Side-chain substitutions in a nanobody against shikimate kinase

The target was shikimate kinase from Anthocerotibacteraceae: MLKNSNVYLIGMMGAGKTAVGRLLARRLGYQFFDTDTVMKQATGQTITQLFAQGEASFRALETQVLQQLAPYPRLVVATGGGIVLARENWAQLHSGLVVWLDAPVDLLWQRVSPDIEARPLAQAGLEHFTQMFNQRVSLYRQADVIIDGAGSVEEVCIRTLQGIQERIEQDRPYIEEHLGR

The starting nanobody, numbered sequentially like the target, was: DVQLVESGGGSVQAGGSLRLSCAASGKTSSIYIMGWFRQAPGKEREGVAAGYLASGTTYYADSVKGRFTVSLDNAENTVYLQMNSLKPEDTALYYCAASSSLLDIPGRWPNYDYWGQGTQVTVSS

In silico complex, binder last:
């Protein structure tokens, strides 16, 4: 049982965090947030416009959004692909359950290229996108649960639910099983 | 700090209209959401309408949907409440409020850091 812990979805752009996150929140009876959507609503600017003002200021706003979400219970939060880069974000992420939606870089690129104008870090092409993935993968591996993000939104959501359940059972205290009788 | 000044309250007959305004001054750079609350005698304060200053995204209590319109002027740090088809049940002290929260949580009103003094709206039958 999650005991009202938040679920943070991490992974590269194109991993399906928003679509899977919405369905996951519905299945859990949780509320859904997307950190990019929060930033857009609060500032009235697109992600491209925010990045144009400087990556450092974008990352600072992203950290503020995460900090304000974390005290609320029962959230599924889809995060930006770069949320893992700021060390201070990990204190907030680990207050809940961190789920990496993993997919091959070619599949991720295939999913982002039709909407490349909305994704400033993807605009530098496939080679740069692959370098970003490779630079981030070791950080994504720090997730509590790693889910194969290939397939339909429903298939990935079911895998995510199963992976969460398996992780909770794996972490159940040995002493409770041994002494709680 | 942030100061909120309401105006536009008054008395009107049922079916009438009023427009409230509220201007924020002071350290307004951290204010993302402005809105309106009301409190009738003997009742708890309730949210009426609110929105994001910069994006203009708005939300309303069910009791006022279709009758009230909130609008926001980011350049002036000002929120407006156009109240149409007023009913005696709308009689209340109306408060402007402002929030440093970045968040809009569905079904909940954000925590508000700053409050105006209130402006009276009275709707006679």
């Amino acid at each position: 049982m999650l005991k009202n812990s938040n679920v943070y979805l991490i992974g590269m752009m194109g991993a399906g965090k928003t679509a899977v996150g919405r369905l996951l929140a519905r299945r859990l009876g949780y509320q859904f947030f997307d950190t990019d959507t929060v930033m857009k609503q609060a500032t009235g600017q697109t992600i491209t416009q925010l990045f144009a003002q400087g990556e450092a200021s974008f990352r600072a706003l992203e950290t503020q959004v995460l900090q304000q979400l974390a005290p609320y219970p029962r959230l599924v939060v889809a995060t930006g692909g770069g949320i893992v880069l700021a060390r201070e974000n990990w204190a907030q992420l680990h207050s809940g359950l961190v789920v990496w939606l993993d997919a091959p870089v070619d599949l991720l690129w295939q999913r982002v290229s039709p909407d490349i104008e909305a994704r400033p870090l993807a605009q530098a092409g496939l080679e740069h996108f692959t370098q970003m993935f490779n630079q981030r993968v070791s950080l994504y591996r720090q997730a509590d649960v790693i889910i194969d993000g290939a397939g339909s939104v429903e298939e990935v959501c079911i895998r995510t639910l199963q992976g969460i359940q398996e992780r909770i059972e794996q972490d159940r205290p040995y002493i409770e099983e041994h002494l709680g009788r | 700090d942030v100061q909120l000044v309401e105006s536009g309250g008054g008395s009107v007959q049922a079916g009438g209209s009023l427009r409230l305004s509220c201007a924020a001054s002071g350290k307004t750079s951290s204010i993302y959401i402005m809105g309106w609350f009301r409190q009738a005698p003997g009742k708890e304060r309730e949210g009426v309408a609110a929105g994001y200053l910069a994006s203009g995204t708005t939300y309303y209590a069910d009791s006022v949907k279709g009758r009230f319109t909130v609008s926001l002027d980011n350049a002036e740090n000002t929120v407006y409440l156009q109240m149409n088809s007023l009913k005696p049940e709308d009689t209340a002290l109306y408060y402007c409020a402002a929030s440093s929260s970045l968040l809009d949580i569905p079904g909940r009103w954000p925590n508000y850091d700053y409050w105006g003094q209130g402006t009276q709206v009275t709707v006679s039958s």

Binding was never measured; every structure and outcome below was computed by structure prediction.

1. The first mutant was S101→A + L102→A, in the binder's CDR3, with the starting design as baseline. S101 only grazed target Q68, whereas L102 packed against target helix residues A42, L61, Q64, V65 and Q68 and hydrogen-bonded to Q68 through its backbone. Due to these substitutions, the predicted interaction was severely undermined. No reliable binding arrangement emerged. Removing most of the leucine's nonpolar surface was the likely cause, although the substitutions were not separated.

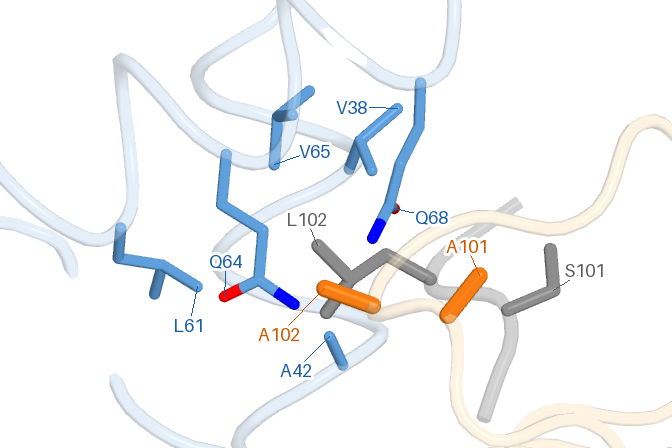
S101→A + L102→A near target A42, L61, V65 and Q68, with old side chains gray, new ones orange and target residues blue. Here and below, any dashes link polar atoms that lie close in one sampled model; some don't hold up in repeat predictions, and the text doesn't count them.

2. S101→T added a methyl group to the serine beside target Q68. The prediction was a binder less potent than the baseline. Threonine made the same marginal contact, leaving the loss unexplained, though a branch so near the backbone may have constrained the loop.

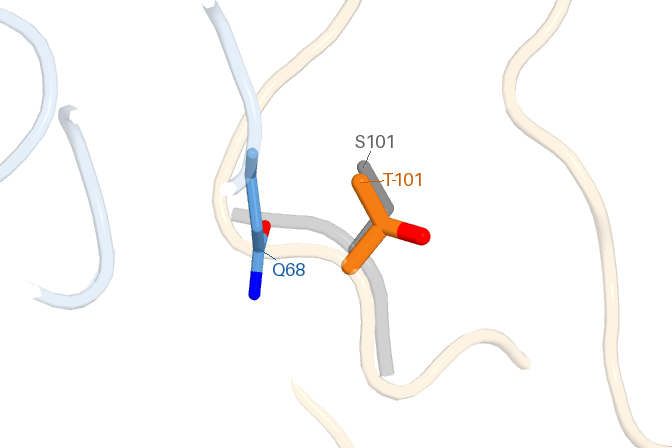
S101→T beside target Q68.

3. A54→S changed a CDR2 alanine that rested on target T43. It appeared to impair modelled binding. Serine kept the contact but gained no hydrogen bond, so its hydroxyl may have shed water without compensation.

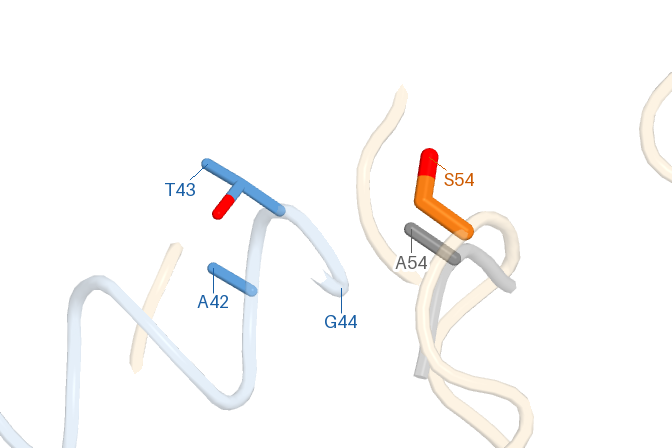
A54→S with target A42, T43 and G44.

4. T57→R + N111→G replaced a CDR2 threonine that brushed target Q41 and a CDR3 asparagine with no lasting target contact. Predicted affinity after the pair was reduced. Neither new residue engaged the target any further. The backbone of binder S100 gained a hydrogen bond to target Q68, while binder S55 stopped packing on target Q41, perhaps reflecting a disturbed CDR2.

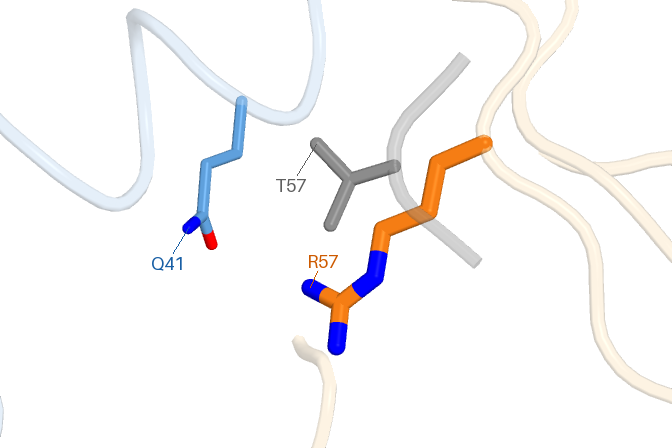
T57→R beside target Q41.

5. P110→Y altered a CDR3 proline that had no persistent contact with the target. Due to this substitution, the computed interaction was reinforced, and the mutant became the baseline. The tyrosine scarcely reached target Y72, but binder R108 and N111 gained hydrogen bonds to target Q31 and Y72, respectively, while binder Y52 left target A42. The benefit was probably indirect, with removal of the proline letting the loop settle differently.

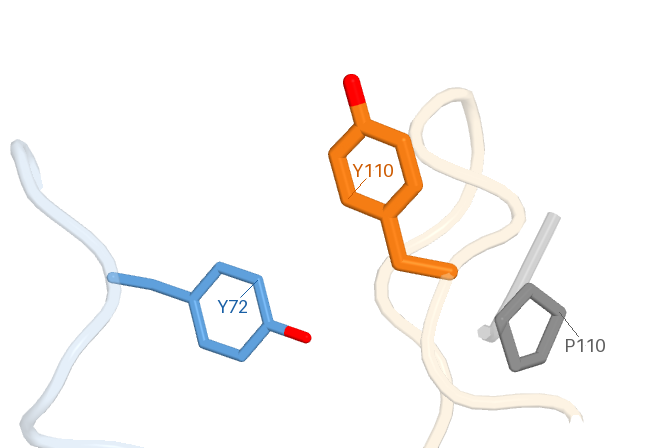
P110→Y near target Y72.

6. Y52→N + L102→K changed the CDR2 tyrosine lying against target Q41 and the leucine seated among target A42, L61 and V65. The pair was predicted to render the binder far less potent than the baseline. The complex could not be modelled with confidence. A charge in a largely nonpolar site and the loss of an aromatic ring could each have contributed.

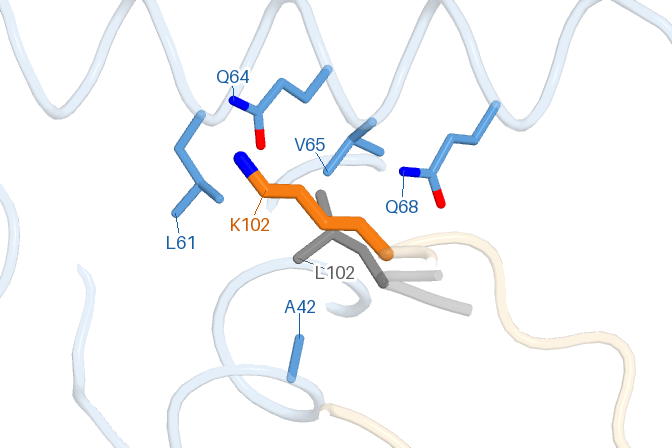
L102→K, overlaid on the earlier design's pose, with target A42, L61, Q64, V65 and Q68.

7. Y110→L + N111→P replaced the tyrosine that skimmed target Y72 and the asparagine hydrogen-bonded to it. The pair appeared to improve modelled binding, and both were carried into the baseline. L110 now packed against Y72, while P111 made only glancing contact. Leucine on the aromatic ring, or stiffening of the loop by proline, may have outweighed the lost hydrogen bond.

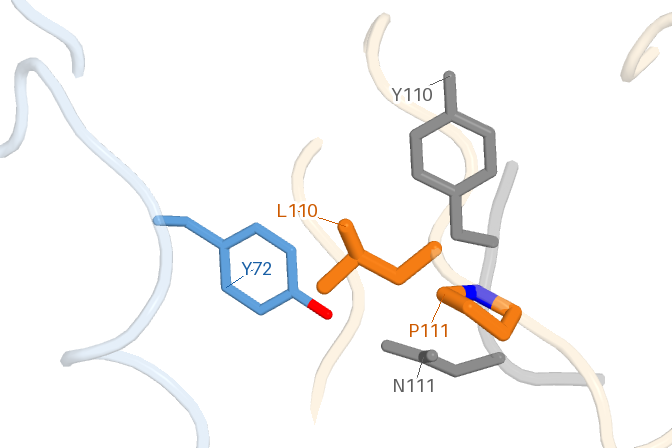
Y110→L + N111→P around target Y72.

8. I105→K changed a CDR3 isoleucine that packed on target F33, Y72 and L75. Predicted affinity afterwards was sharply reduced. Lysine retained only F33, and although binder Y52 regained target A42, hydrogen bonds were lost from the binder's P106 backbone to target Q31 and from binder R108 to the target's P73 backbone. This hydrophobic patch probably accommodated a charge poorly, unsettling the neighboring loop.

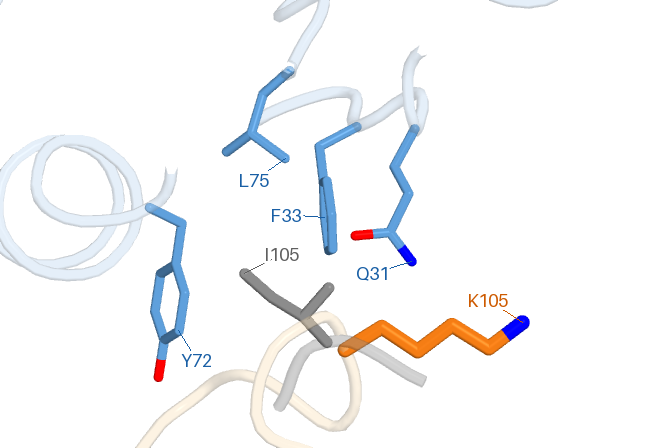
I105→K with target Q31, F33, Y72 and L75.

9. S101→I + L110→F enlarged the serine at the edge of target Q68 and the leucine on target Y72. Due to the pair, the modelled interaction was strongly undermined. Both new residues kept the old contacts, but others shifted. Binder Y52 gained a hydrogen bond to target Q41, and binder L103 exchanged target Q68 for F33. Binder I105 lost target L75, and binder R108 its bond to target Q31. Added bulk may have displaced CDR3; isoleucine at 101 shared the branching of the threonine tried earlier.

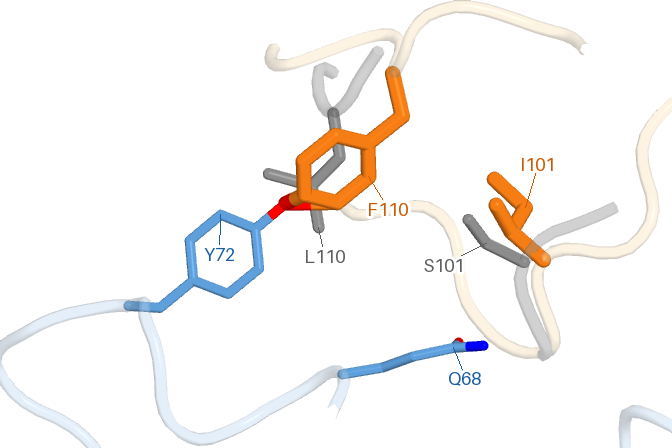
S101→I + L110→F with target Q68 and Y72.

10. I105→Y + P106→S replaced the isoleucine on target F33, Y72 and L75 and the proline whose backbone bonded to target Q31. The binder was predicted to be much less potent than the baseline. No dependable pose was found. Tyrosine may have been too large for the patch, or serine may have loosened the loop.

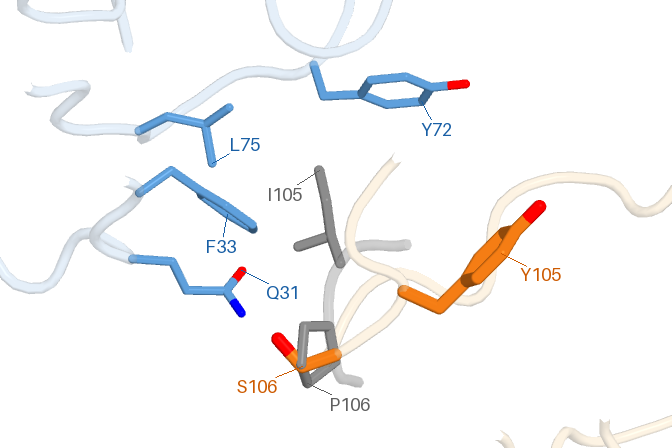
I105→Y + P106→S, overlaid on the earlier design's pose, with target Q31, F33, Y72 and L75.

11. Y52→L exchanged the aromatic ring against target Q41 for an aliphatic side chain. It appeared to impair computed binding greatly. Leucine still packed on Q41, yet binder I105 lost target L75 and binder P106 lost its bond to target Q31. These distant effects suggested that tyrosine helped hold the binding loops in position, a role hydrophobicity alone could not fill.

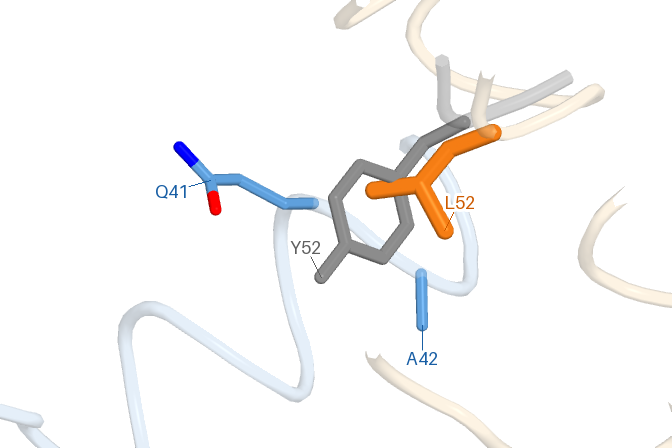
Y52→L with target Q41 and A42.

12. L102→K + P111→R changed the leucine lodged against the target helices and the proline bordering target Y72. Expected affinity after the pair was greatly reduced. R111 hydrogen-bonded to target Q68 and Y72, but K102 merely brushed target A42 and L61, without the backbone bond to Q68. Binder Y52 replaced binder Y32 on target A42, and binder I105 traded target L75 for L69. The new polar contacts apparently could not make up for the leucine's packing.

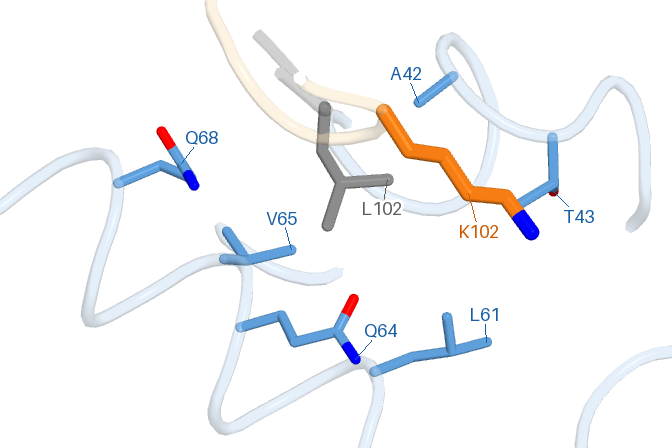
L102→K with target A42, L61, Q64, V65 and Q68.

13. Y52→H + I105→M altered the tyrosine on target Q41 and the isoleucine on target F33, Y72 and L75. Due to these substitutions, the predicted interaction was badly undermined. H52 made no stable contact, and binder S55 lost both its packing and its hydrogen bond with target Q41. M105 kept F33 and Y72 but not L75; binder P106 lost its bond to target Q31, while binder L103 reached Y72. The smaller ring probably supported CDR2 poorly, though the flexible methionine may also have contributed.

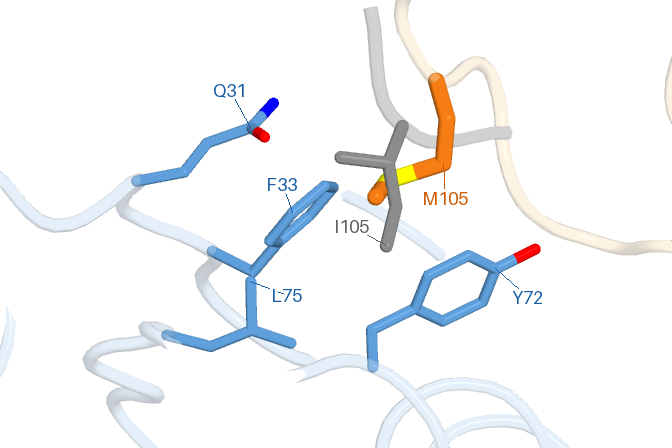
I105→M with target Q31, F33, Y72 and L75.

14. L102→F + R108→K changed the helix-packing leucine and an arginine that hydrogen-bonded to target Q31 and the P73 backbone, despite the nearby positive charge of target R74. The modelled binder was far less potent than the baseline. F102 preserved all the leucine's contacts, whereas K108 held none. Binder I105 also lost target L75, and binder P106 its bond to Q31. Lysine probably could not reproduce arginine's spread of hydrogen-bond donors, although crowding by phenylalanine was not excluded.

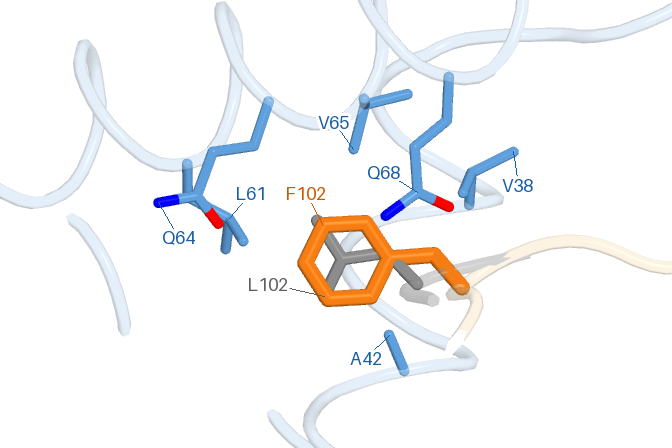
L102→F with target A42, L61, Q64, V65 and Q68.

15. L103→I + D104→L replaced a CDR3 leucine packed on target V38, Q68 and L69 and an aspartate that just reached target F33. The pair appeared to improve predicted binding, giving a new baseline. I103 exchanged V38 for target Y72, while L104 remained peripheral. Binder S101 gained a hydrogen bond to Q68 and binder Y52 regained target A42, though binder I105 left target L75. Either a better fit at 103 or removal of a charge beside a nonpolar surface could have been responsible.

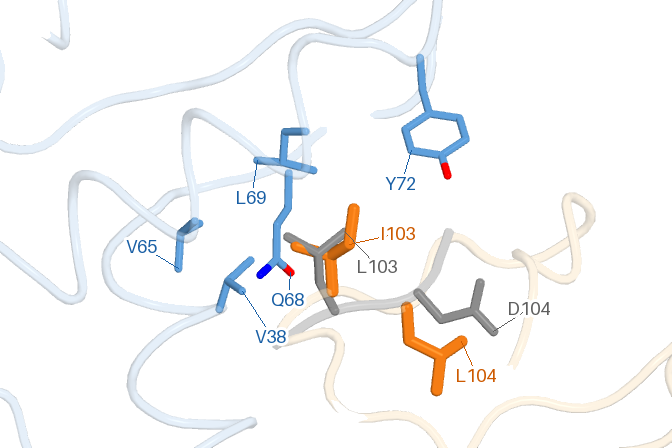
L103→I + D104→L with target V38, Q68, L69 and Y72.

16. I103→G removed the side chain that lay across target Q68, L69 and Y72. Computed affinity afterwards was drastically reduced. Glycine kept only a faint contact with Q68, and a new hydrogen bond from binder Y59 to target Q41 did not compensate. Lost hydrophobic packing and a more mobile backbone were the likely causes.

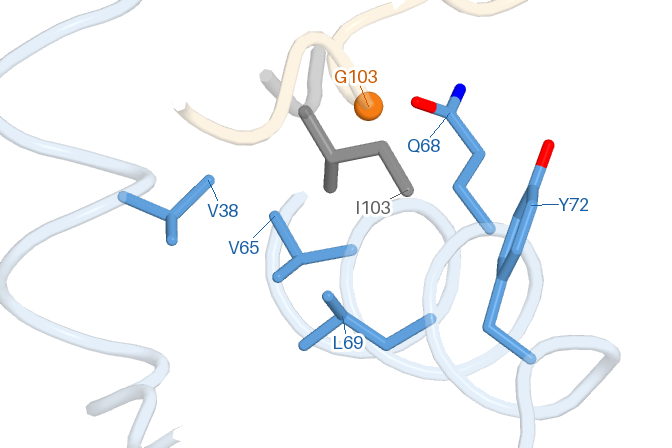
I103→G with target Q68, L69 and Y72.

17. I103→F + R108→S changed that same isoleucine and the arginine bonded to target Q31 and P73. Due to the pair, the modelled interaction was undermined. F103 extended its packing to target F33 and V38, but S108 had no steady partner. Binder S100 gained a backbone bond to target Q68 as binder S101 lost its own bond there; binder P106 lost Q31 and binder T57 its packing on target Q41. Broader packing apparently did not offset the missing arginine bonds, though phenylalanine's own effect remained unknown.

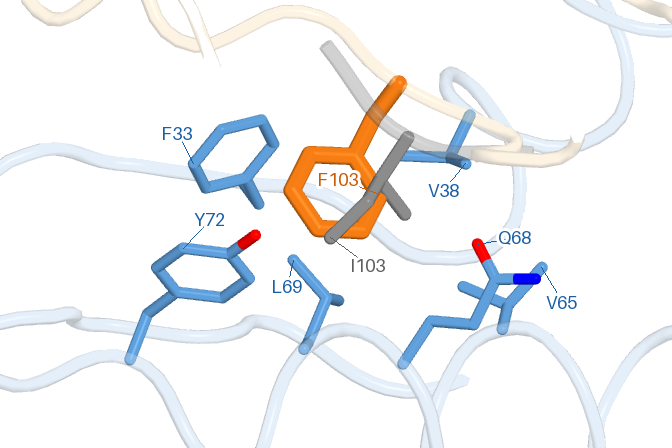
I103→F with target F33, V38, Q68, L69 and Y72.

18. Y32→V + L102→S shortened a CDR1 tyrosine resting on target A42 and the leucine spanning target A42, L61, Q64, V65 and Q68. The pair was predicted to leave the binder much less potent than the baseline. V32 still touched A42. S102 hydrogen-bonded to Q64 and kept the backbone bond to Q68, but the packing vanished. Binder S101 lost its bond to Q68, while binder Y59 gained one to target Q41. A small polar residue seemed a poor replacement for leucine, though the valine may have added to the loss.

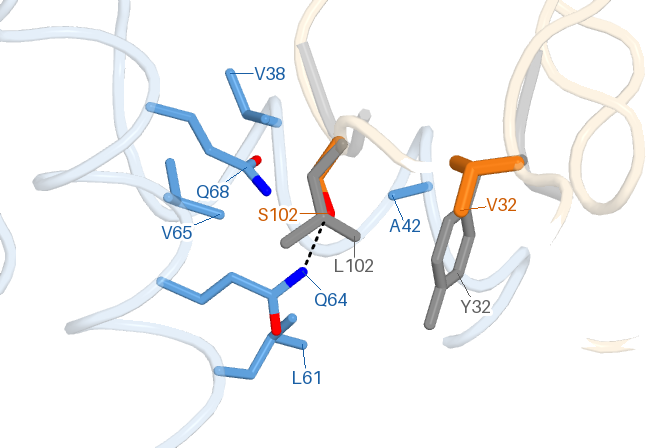
Y32→V + L102→S with target A42, L61, Q64, V65 and Q68.

The best design was mutant 15, carrying L103→I + D104→L + P110→L + N111→P. It had a confidently modelled interface and far better predicted binding than the start: DVQLVESGGGSVQAGGSLRLSCAASGKTSSIYIMGWFRQAPGKEREGVAAGYLASGTTYYADSVKGRFTVSLDNAENTVYLQMNSLKPEDTALYYCAASSSLILIPGRWLPYDYWGQGTQVTVSS

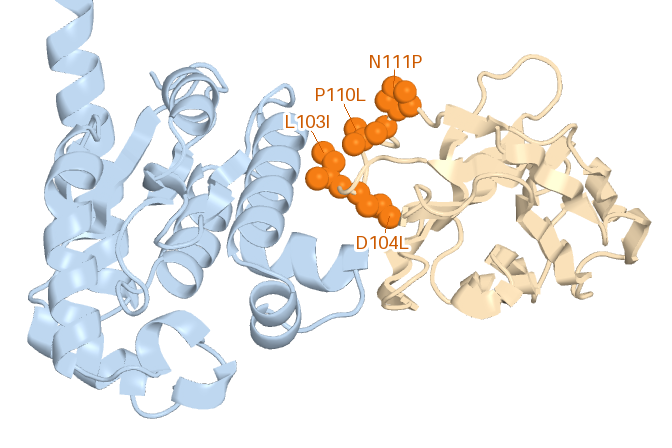
The final complex, with the target pale blue, the binder pale orange and side chains differing from the start as orange spheres.

The predictions favored a nonpolar CDR3 core: leucine at 102 against target A42, L61 and V65, isoleucine at 103 across target Q68, L69 and Y72, and isoleucine at 105 on target F33 and Y72. Leucine at 110, also on Y72, was favored together with proline at 111, as was leucine at 104 together with I103. Around this core, they favored arginine at 108 and the P106 backbone for hydrogen bonds to target Q31, serine at 101 beside target Q68, and binder Y52, A54 and S55 along target Q41 to T43.

They disfavored lysine in the core, glycine at 103, branching at 101, a hydroxyl at 54, and every replacement tried for Y52. All mutants that changed L102 or R108 also fared worse, although each carried a second substitution. New hydrogen bonds did not rescue designs that had given up core hydrophobic packing.